Design review: a minibinder against a DUF2505 domain-containing protein

The target, a DUF2505 domain-containing protein from Gammaproteobacteria: MKVDRYQDYPLPAQQLLAVLTDRHFFEARHVMSGVTDFHFDAFGEQADGFLIRILRDVKITSDKVPAFAKRFLGSNNTLVQEFLWTERNVLPYRARYRFSLGSVPVEVRGDVTITERNGQAQQHLLIQVHSTVPLIGKKLAAMVGERVEDALNSDYRATLRYLREKALIPSS

The starting binder, 68 residues in three helices: MTEEEEYEEKIDEIFKVLKEIDFDDFDFQLLAIIGGIVVKAYEEGKGNVEFLKKILKELKEYVEEIKK

Structure prediction before any mutation:
Amino acid sequence: MKVDRYQDYPLPAQQLLAVLTDRHFFEARHVMSGVTDFHFDAFGEQADGFLIRILRDVKITSDKVPAFAKRFLGSNNTLVQEFLWTERNVLPYRARYRFSLGSVPVEVRGDVTITERNGQAQQHLLIQVHSTVPLIGKKLAAMVGERVEDALNSDYRATLRYLREKALIPSS
Amino acid sequence: MTEEEEYEEKIDEIFKVLKEIDFDDFDFQLLAIIGGIVVKAYEEGKGNVEFLKKILKELKEYVEEIKK
């Protein structure tokens, strides 16, 4: 399954990149989403680019977890998000995205591109969801891809809110 | 209906019921849990359609409970 989104930001691309590579931004966005169980496994320069790796543990005590489902939670309940910025100096800026859903056998990979039109940033997100599990792989990938789309919309709104609060873009 | 056809039909029903869950309040943690349920149903349901029927019943009851 493929998720293809263009998101416009009313500020220059270099300023958007600075926000998307700032640790405080990720902390603030998680707070906005009510997430308290995340931590950074990597945040900085690596040999192949600027790496951001964020870990979250799935809480099994959540009221949203069905009682019968708790027995299906394995020992690997860690969500992993990665951004590897491979081009940060010359437009278009580029990153590779990866996302892991603990023990769920789904590959989520993406390409992030930031371009600029008339002094305003545009982020292109091309995300591919794939599973090799026989019989159910396509359905599993479709289910995950729909949730990835919802998450991208939510992250976009949260990012715009952060930019407004930092007075980097106009209020309202 | 063959056992394979019934197995596949029950797998399809599980996915259909999971789509009824309202994800407006949802984050990736619940998605990981739901994905785990599907994978477990697939793995343990091979040659054991009765297990799939049990999972499907429990899932339907859960969805009805959260609609209240």

The binder's second helix lies across a largely nonpolar site that includes target V58, L73, F99, L101 and V144. Its first helix meets target I136, K139 and M143, its third covers target F68 and F72, and the loop after the first helix reaches target R56 and R147.

All structures and binding changes here are computed predictions, with no measurement to confirm them. Each variant makes swaps in the baseline, the best binder so far, and is compared with it.

The first variant combines L31I and G36V in the second helix, where L31 rests on target L101, V144 and R147, and G36 grazes target F72 and V104. The prediction classes it as strongly affinity-reducing. No reliable pose emerges. Both new side chains are beta-branched, which may strain the helix, but neither can be blamed alone.

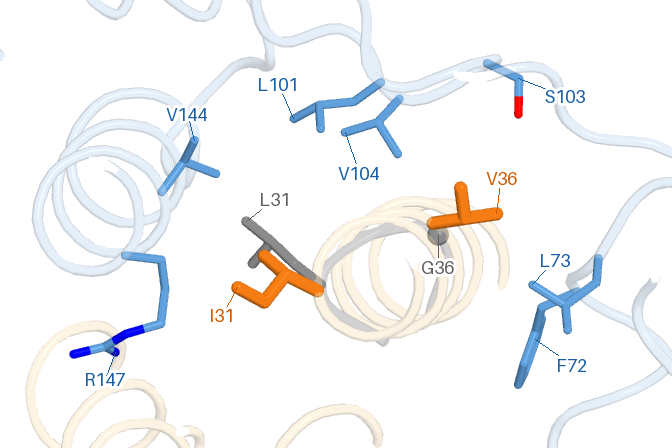
L31I and G36V near target F72, L101, V104 and R147, with old side chains gray, new ones orange and target residues blue. Here and below, any dashes link polar atoms that lie close in one sampled model; the text counts only contacts that most of the models share.

Next come F28L, I33L and E58Y. Binder F28 sits against target F99, V148 and A151, binder I33 against target V58, V65 and L73, and binder E58 touches target F68 and pairs with target R71. The variant is predicted to underperform the baseline. The pose shifts: L28 meets target R147, L33 meets target I60 and L73, and Y58 reaches target P66 and the target K64 backbone. The first helix gains contacts, but some packing on target I136, M143 and R147 is lost, suggesting a poorer overall fit.

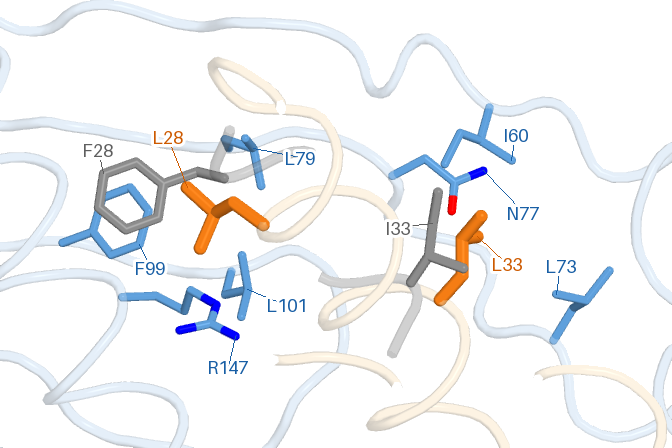
I33L and F28L with target I60, L73, F99 and R147.

D12L and D27Q replace the acids paired with target K139 and R56, while L59I alters a contact with target F68. This binder is expected to stick less well than the baseline. Its placement is uncertain, though giving up the salt bridges is a plausible cost.

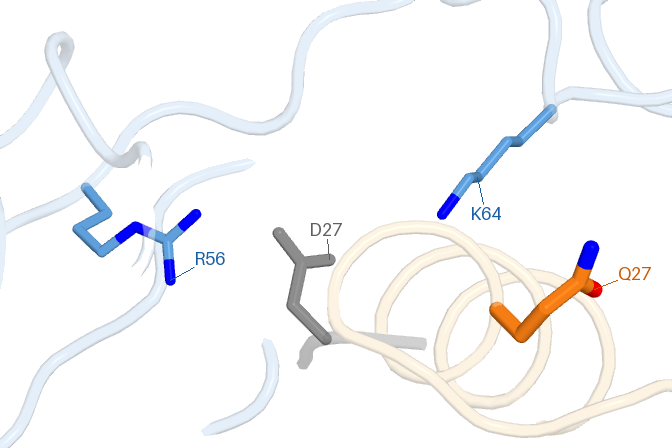
D27Q near target R56 and K64, with the variant laid onto the baseline's pose.

F15I, Q29H and I55Q span all three helices. Binder F15 lies on target I136, K139, L140 and M143, binder Q29 touches target V58 and hydrogen-bonds to the target D57 backbone, and binder I55 meets target F72. The swaps leave a much weaker predicted binder, with no dependable pose. Reduced nonpolar cover on both flanks of the site may contribute.

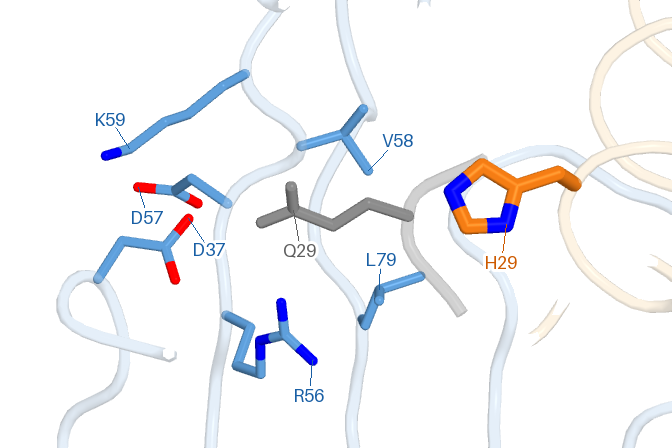
Q29H near target D37, R56, D57 and V58, overlaid on the baseline's pose.

Another variant joins E8K, F15I and Y62W. Binder E8 skims target L135, binder F15 covers the patch around target L140, and binder Y62 rests on target P66 and F68 while bonding to the target K64 backbone. The modelled grip loosens, and the new contacts are unresolved. Isoleucine may cover less of the patch than the phenyl ring does, although the other swaps could matter too.

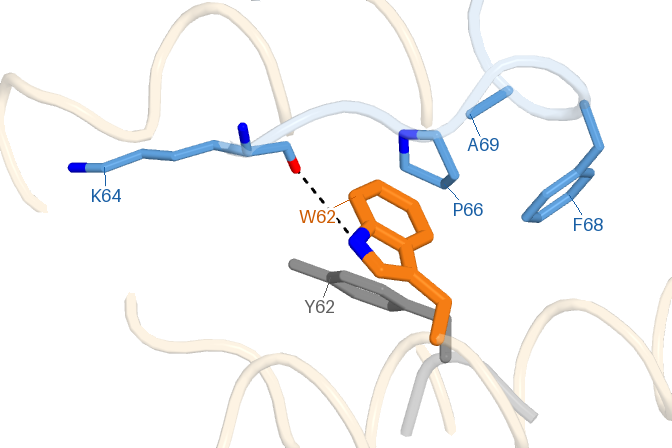
Y62W beside target K64, P66 and F68.

Q29Y, G36M and Y62N change the residues bonded to the backbone at target D57 and K64, along with the glycine near target F72 and V104. With these applied, computed binding is greatly reduced. No pose is trustworthy, but asparagine presumably cannot match an aromatic ring's coverage of target P66 and F68.

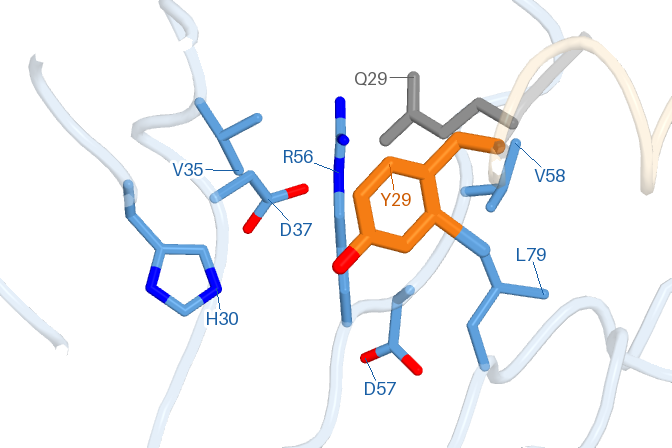
Q29Y among target D37, R56, D57 and V58.

D25E, I33V and V38L follow. In the binder's loop, D25 has no lasting partner; in its second helix, I33 contacts target V58, V65 and L73, and V38 brushes target I136 and L140. This set is predicted to be affinity-reducing. Binder V33 now meets target I60, while E25 stays free and L38 only skims target I136. Despite new contacts elsewhere, binder I34 leaves target M143 and binder E58 loses its bridge to target R71, so the rearrangement may cost more than it returns.

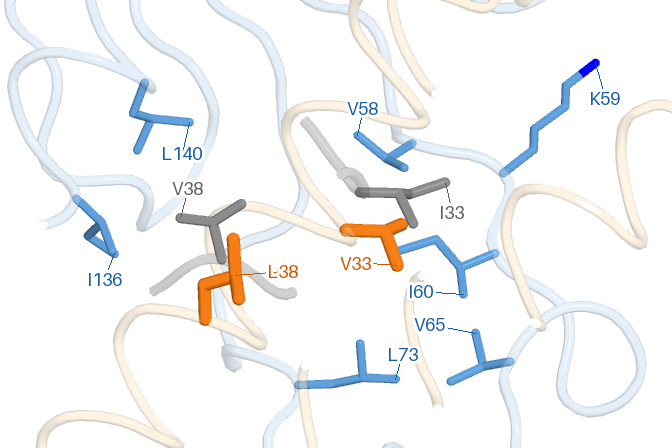
I33V and V38L with target V58, I60, L73 and I136.

F15V shrinks the side chain on the target L140 patch, A32L enlarges the one facing target L101, and Y62F removes the hydroxyl near target K64. In the model, this binder falls far short of the baseline and has no clear placement. Lost packing at binder position 15 and crowding at 32 are both possible causes.

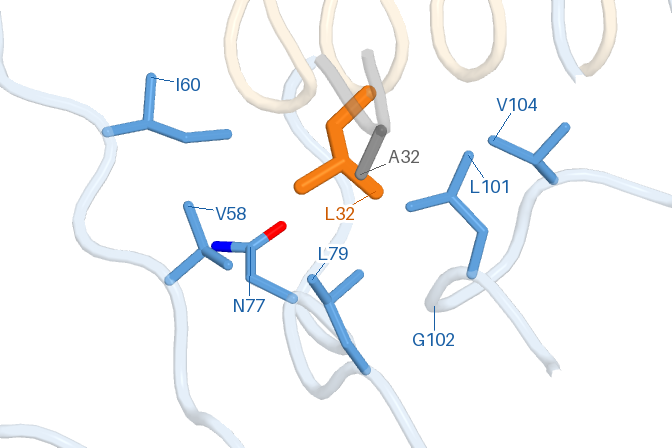
A32L among target V58, N77, L79 and L101.

L18D, A32S and I33V alter, respectively, a light contact with target M143, packing on target L101, and packing on target V58, V65 and L73. The resulting binder is predicted to stick far worse than the baseline. Its pose is undetermined, but an acid and a hydroxyl may be costly to bury in these nonpolar surroundings.

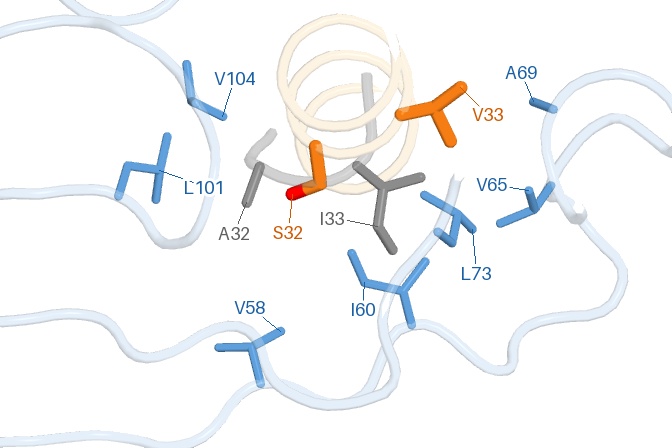
I33V and A32S with target V58, V65, L73 and L101.

L18Q, D27E and A32V change the leucine grazing target M143, the aspartate paired with target R56, and the alanine on target L101. Together they make a far weaker binder in the prediction, without a credible pose. Polar glutamine may disturb packing around the first helix, though the three effects cannot be separated.

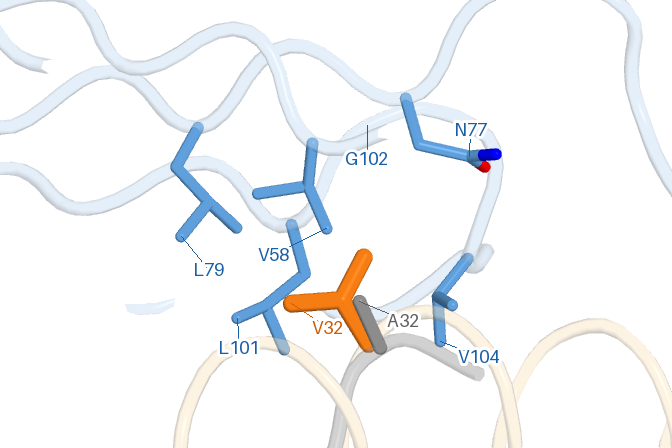
A32V near target V58, N77, L79 and L101.

L31F comes with Y42R. Binder L31 lies against target L101, V144 and R147, and binder Y42 spreads over target V133 through I136, bonding to the target P134 backbone. The predicted grip slackens, with no well-defined complex. Arginine probably suits that nonpolar stretch less well than tyrosine, and phenylalanine may be too bulky for the leucine's space.

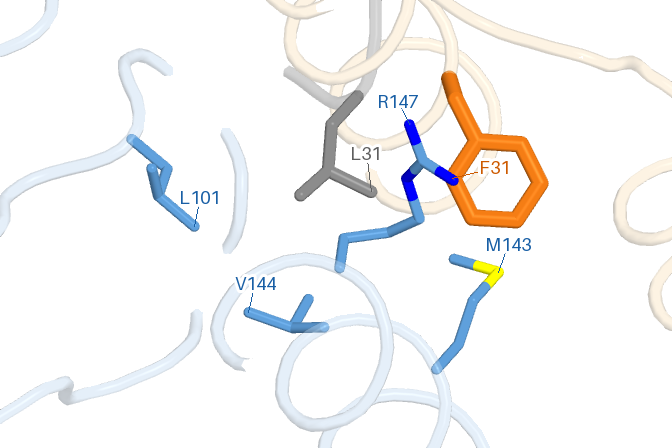
L31F beside target L101, M143, V144 and R147.

L18Y, Q29F and Y62I replace the leucine near target M143, the glutamine bonded to target D57, and the tyrosine on target P66 and F68. Binding is expected to be sharply reduced. The model cannot place this variant reliably, but neither F29 nor I62 can form a side-chain hydrogen bond, which may be part of the cost.

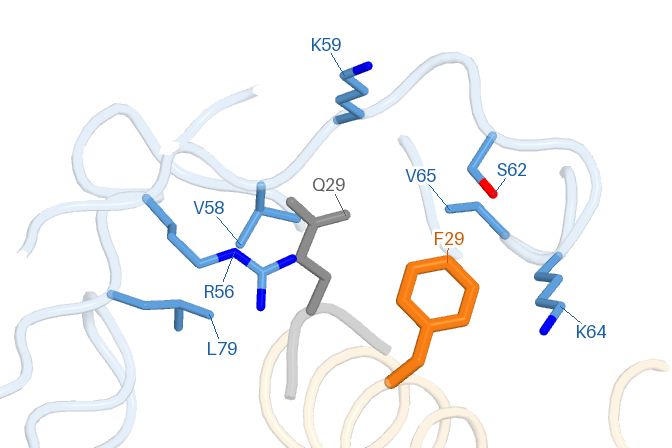
Q29F near target R56, V58 and K64, superimposed on the baseline's pose.

F51G, K54R and I55K all fall in the third helix, where F51 and I55 press on target F72, and K54 sits near the like-charged target R71. The computed verdict is strongly affinity-reducing, and no firm pose results. The swaps likely strip nonpolar cover from target F72 and add repulsion near target R71, while glycine may weaken the helix.

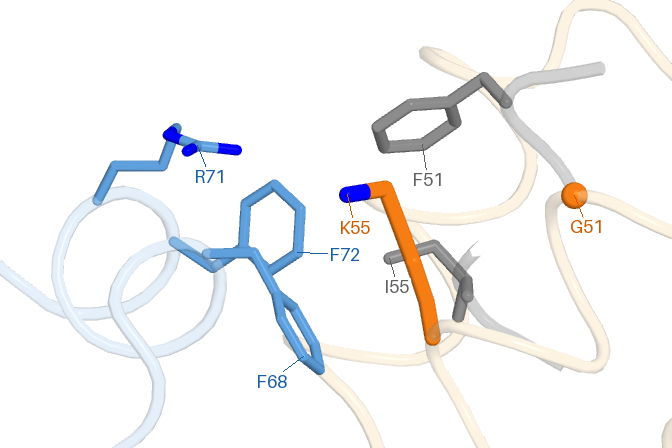
I55K and F51G with target F68, R71 and F72.

I37V, I55E and Y62F affect the same flank. Binder I37 contacts target F68 and A69, binder I55 target F72, and binder Y62 target K64, P66 and F68. The variant is predicted to underperform the baseline by a wide margin. Its contacts are unknown, but a charge against target F72 is a reasonable suspect, in keeping with the other polar replacements of I55.

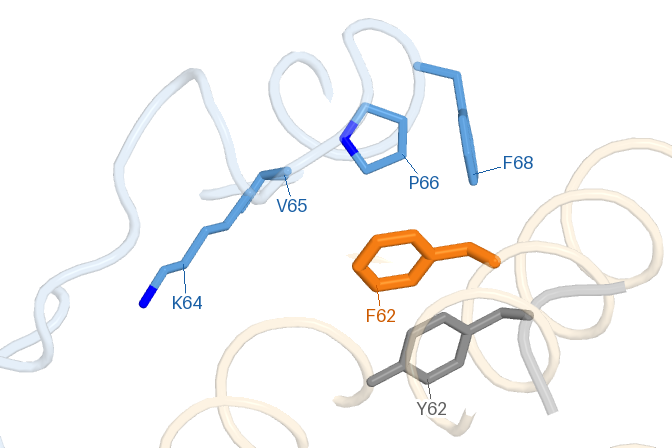
Y62F beside target K64, P66 and F68.

D25E and I33V return, now with K40S. Binder D25 has no steady contact, binder I33 meets target V58, V65 and L73, and binder K40 lies on target F72. This binder is predicted to stick better and becomes the baseline, carrying all three swaps forward. Its V33 fits against target V65, A69 and L73, its S40 keeps the contact with target F72, and its E25 remains free. The earlier version had V38L in place of K40S, so the difference may come from gaining serine, keeping V38, or both.

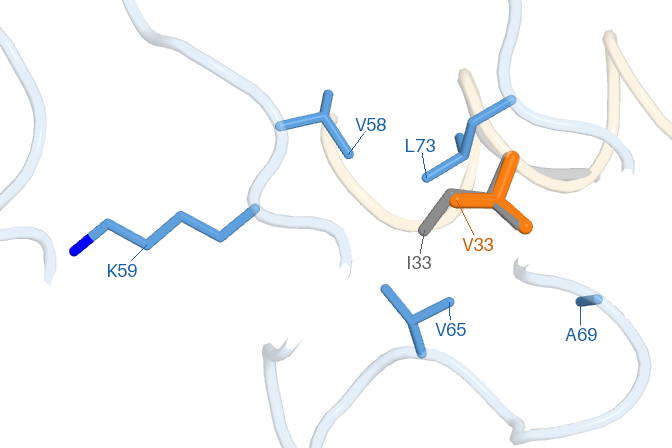
I33V among target V58, V65, A69 and L73.

F28W and V39L enlarge two side chains in the second helix. In this baseline, F28 nestles among target F99, L101, V148 and A151, and V39 touches target P105. The pair leaves a much weaker modelled binder with no convincing pose. Tryptophan may overfill the pocket, although the leucine could also be responsible.

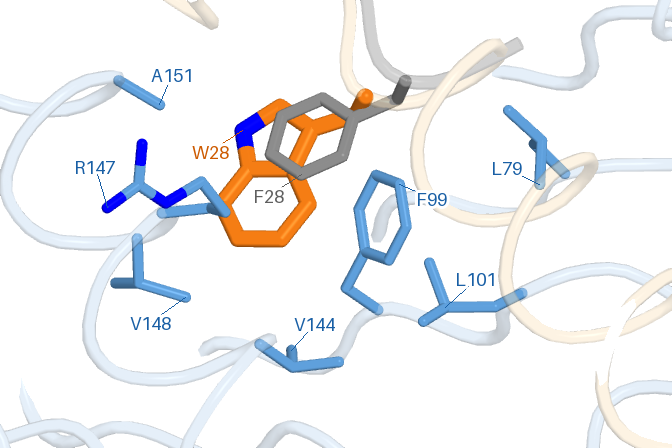
F28W among target F99, L101, V148 and A151.

F26K, A32V and Y62W are tried together. In the baseline, F26 has no stable partner, A32 only brushes target V58, L79, L101 and V104, and Y62 rests on target P66 and F68. The predicted grip tightens, and all three swaps pass into the baseline. Binder V32 now packs against target V58, N77, L79 and L101. Binder W62 keeps the ring contacts and bonds to the target K64 backbone, binder K26 skims target S33, V35 and R56, and binder I21 gains a backbone hydrogen bond with target R147. Fuller packing is a plausible reason, but A32V and Y62W each appeared in a losing variant, so their company seems to matter.

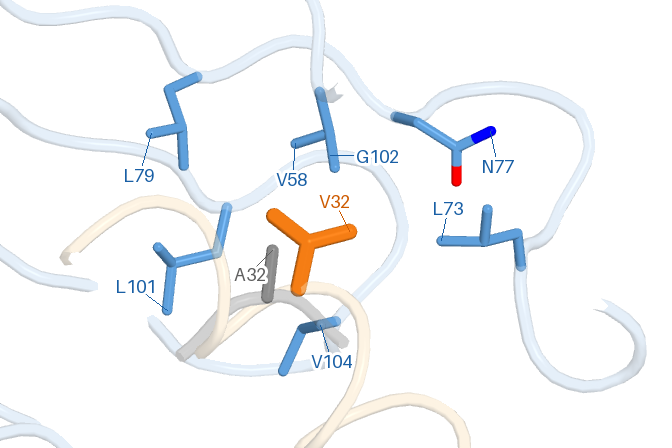
A32V with target V58, N77, L79 and L101.

G36K is paired with E58D. Binder G36 makes only glancing contact with target F72 and V104, while binder E58 lies on target F68. With both applied, predicted binding is enhanced, and both are kept. Binder K36 runs along target F72 and L73, hydrogen-bonding to the backbone of target L73, S75 and N76, and also to target N77 and S103. Binder D58 stays on target F68. Binder F28 and I37 gain packing on target L79 and F68 respectively, while W62 loses its bond to target K64. The lysine plausibly drives the gain, since it offers a polar tip that valine and methionine lack, but no variant separates it from E58D.

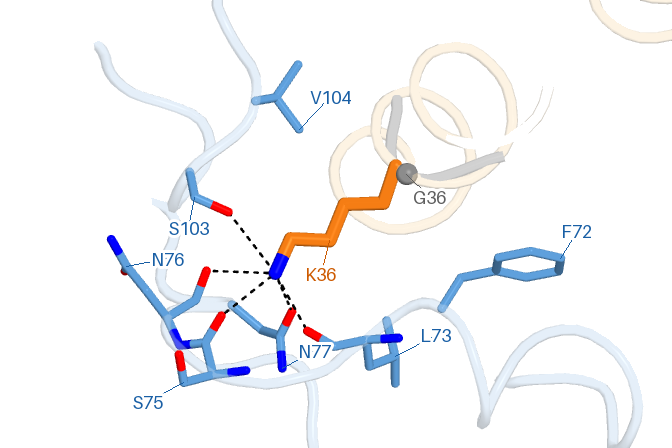
G36K with target F72, L73, S75, N76, N77 and S103.

The best design overall carries D25E, F26K, A32V, I33V, G36K, K40S, E58D and Y62W. It is predicted to bind far better than the start, and its interface is modelled with confidence.

Its sequence: MTEEEEYEEKIDEIFKVLKEIDFDEKDFQLLVVIGKIVVSAYEEGKGNVEFLKKILKDLKEWVEEIKK

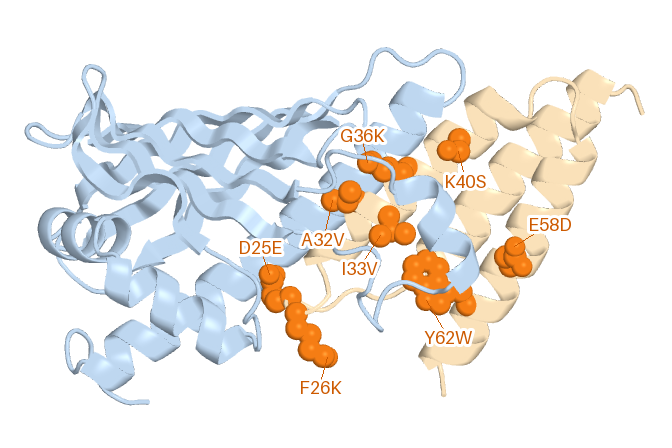
The whole final complex, with the target pale blue, the binder pale orange and side chains that differ from the start as orange spheres.

The predictions favor a binder with closely fitted nonpolar side chains along its central helix: F28 against target F99 and A151, L31 and V32 around target L101, and V33 on target L73. At binder position 36 they favor a long side chain with a hydrogen-bond donor at its tip, able to reach the target loop from S75 to N77. A small serine is accepted at binder position 40.

On the flanks, the favored design uses aromatic rings. Binder F15 and Y42 cover the region around target I136, while binder F51 and W62, supported by I37, I55 and L59, cover target P66, F68 and F72. Around the edge, binder acids D12, D27 and E44 pair with target K139, K64 and R71 respectively.

The predictions disfavor variants that shrink binder F15, resize F28, reshape L31, put rings at 29, place polar side chains at 18 or 55, or remove the rings at 42, 51 or 62. Every one of those swaps came with others, so these cautions are inferences from combinations. The consistent preference is to keep the target's nonpolar patches covered and to put polar groups where they can find partners.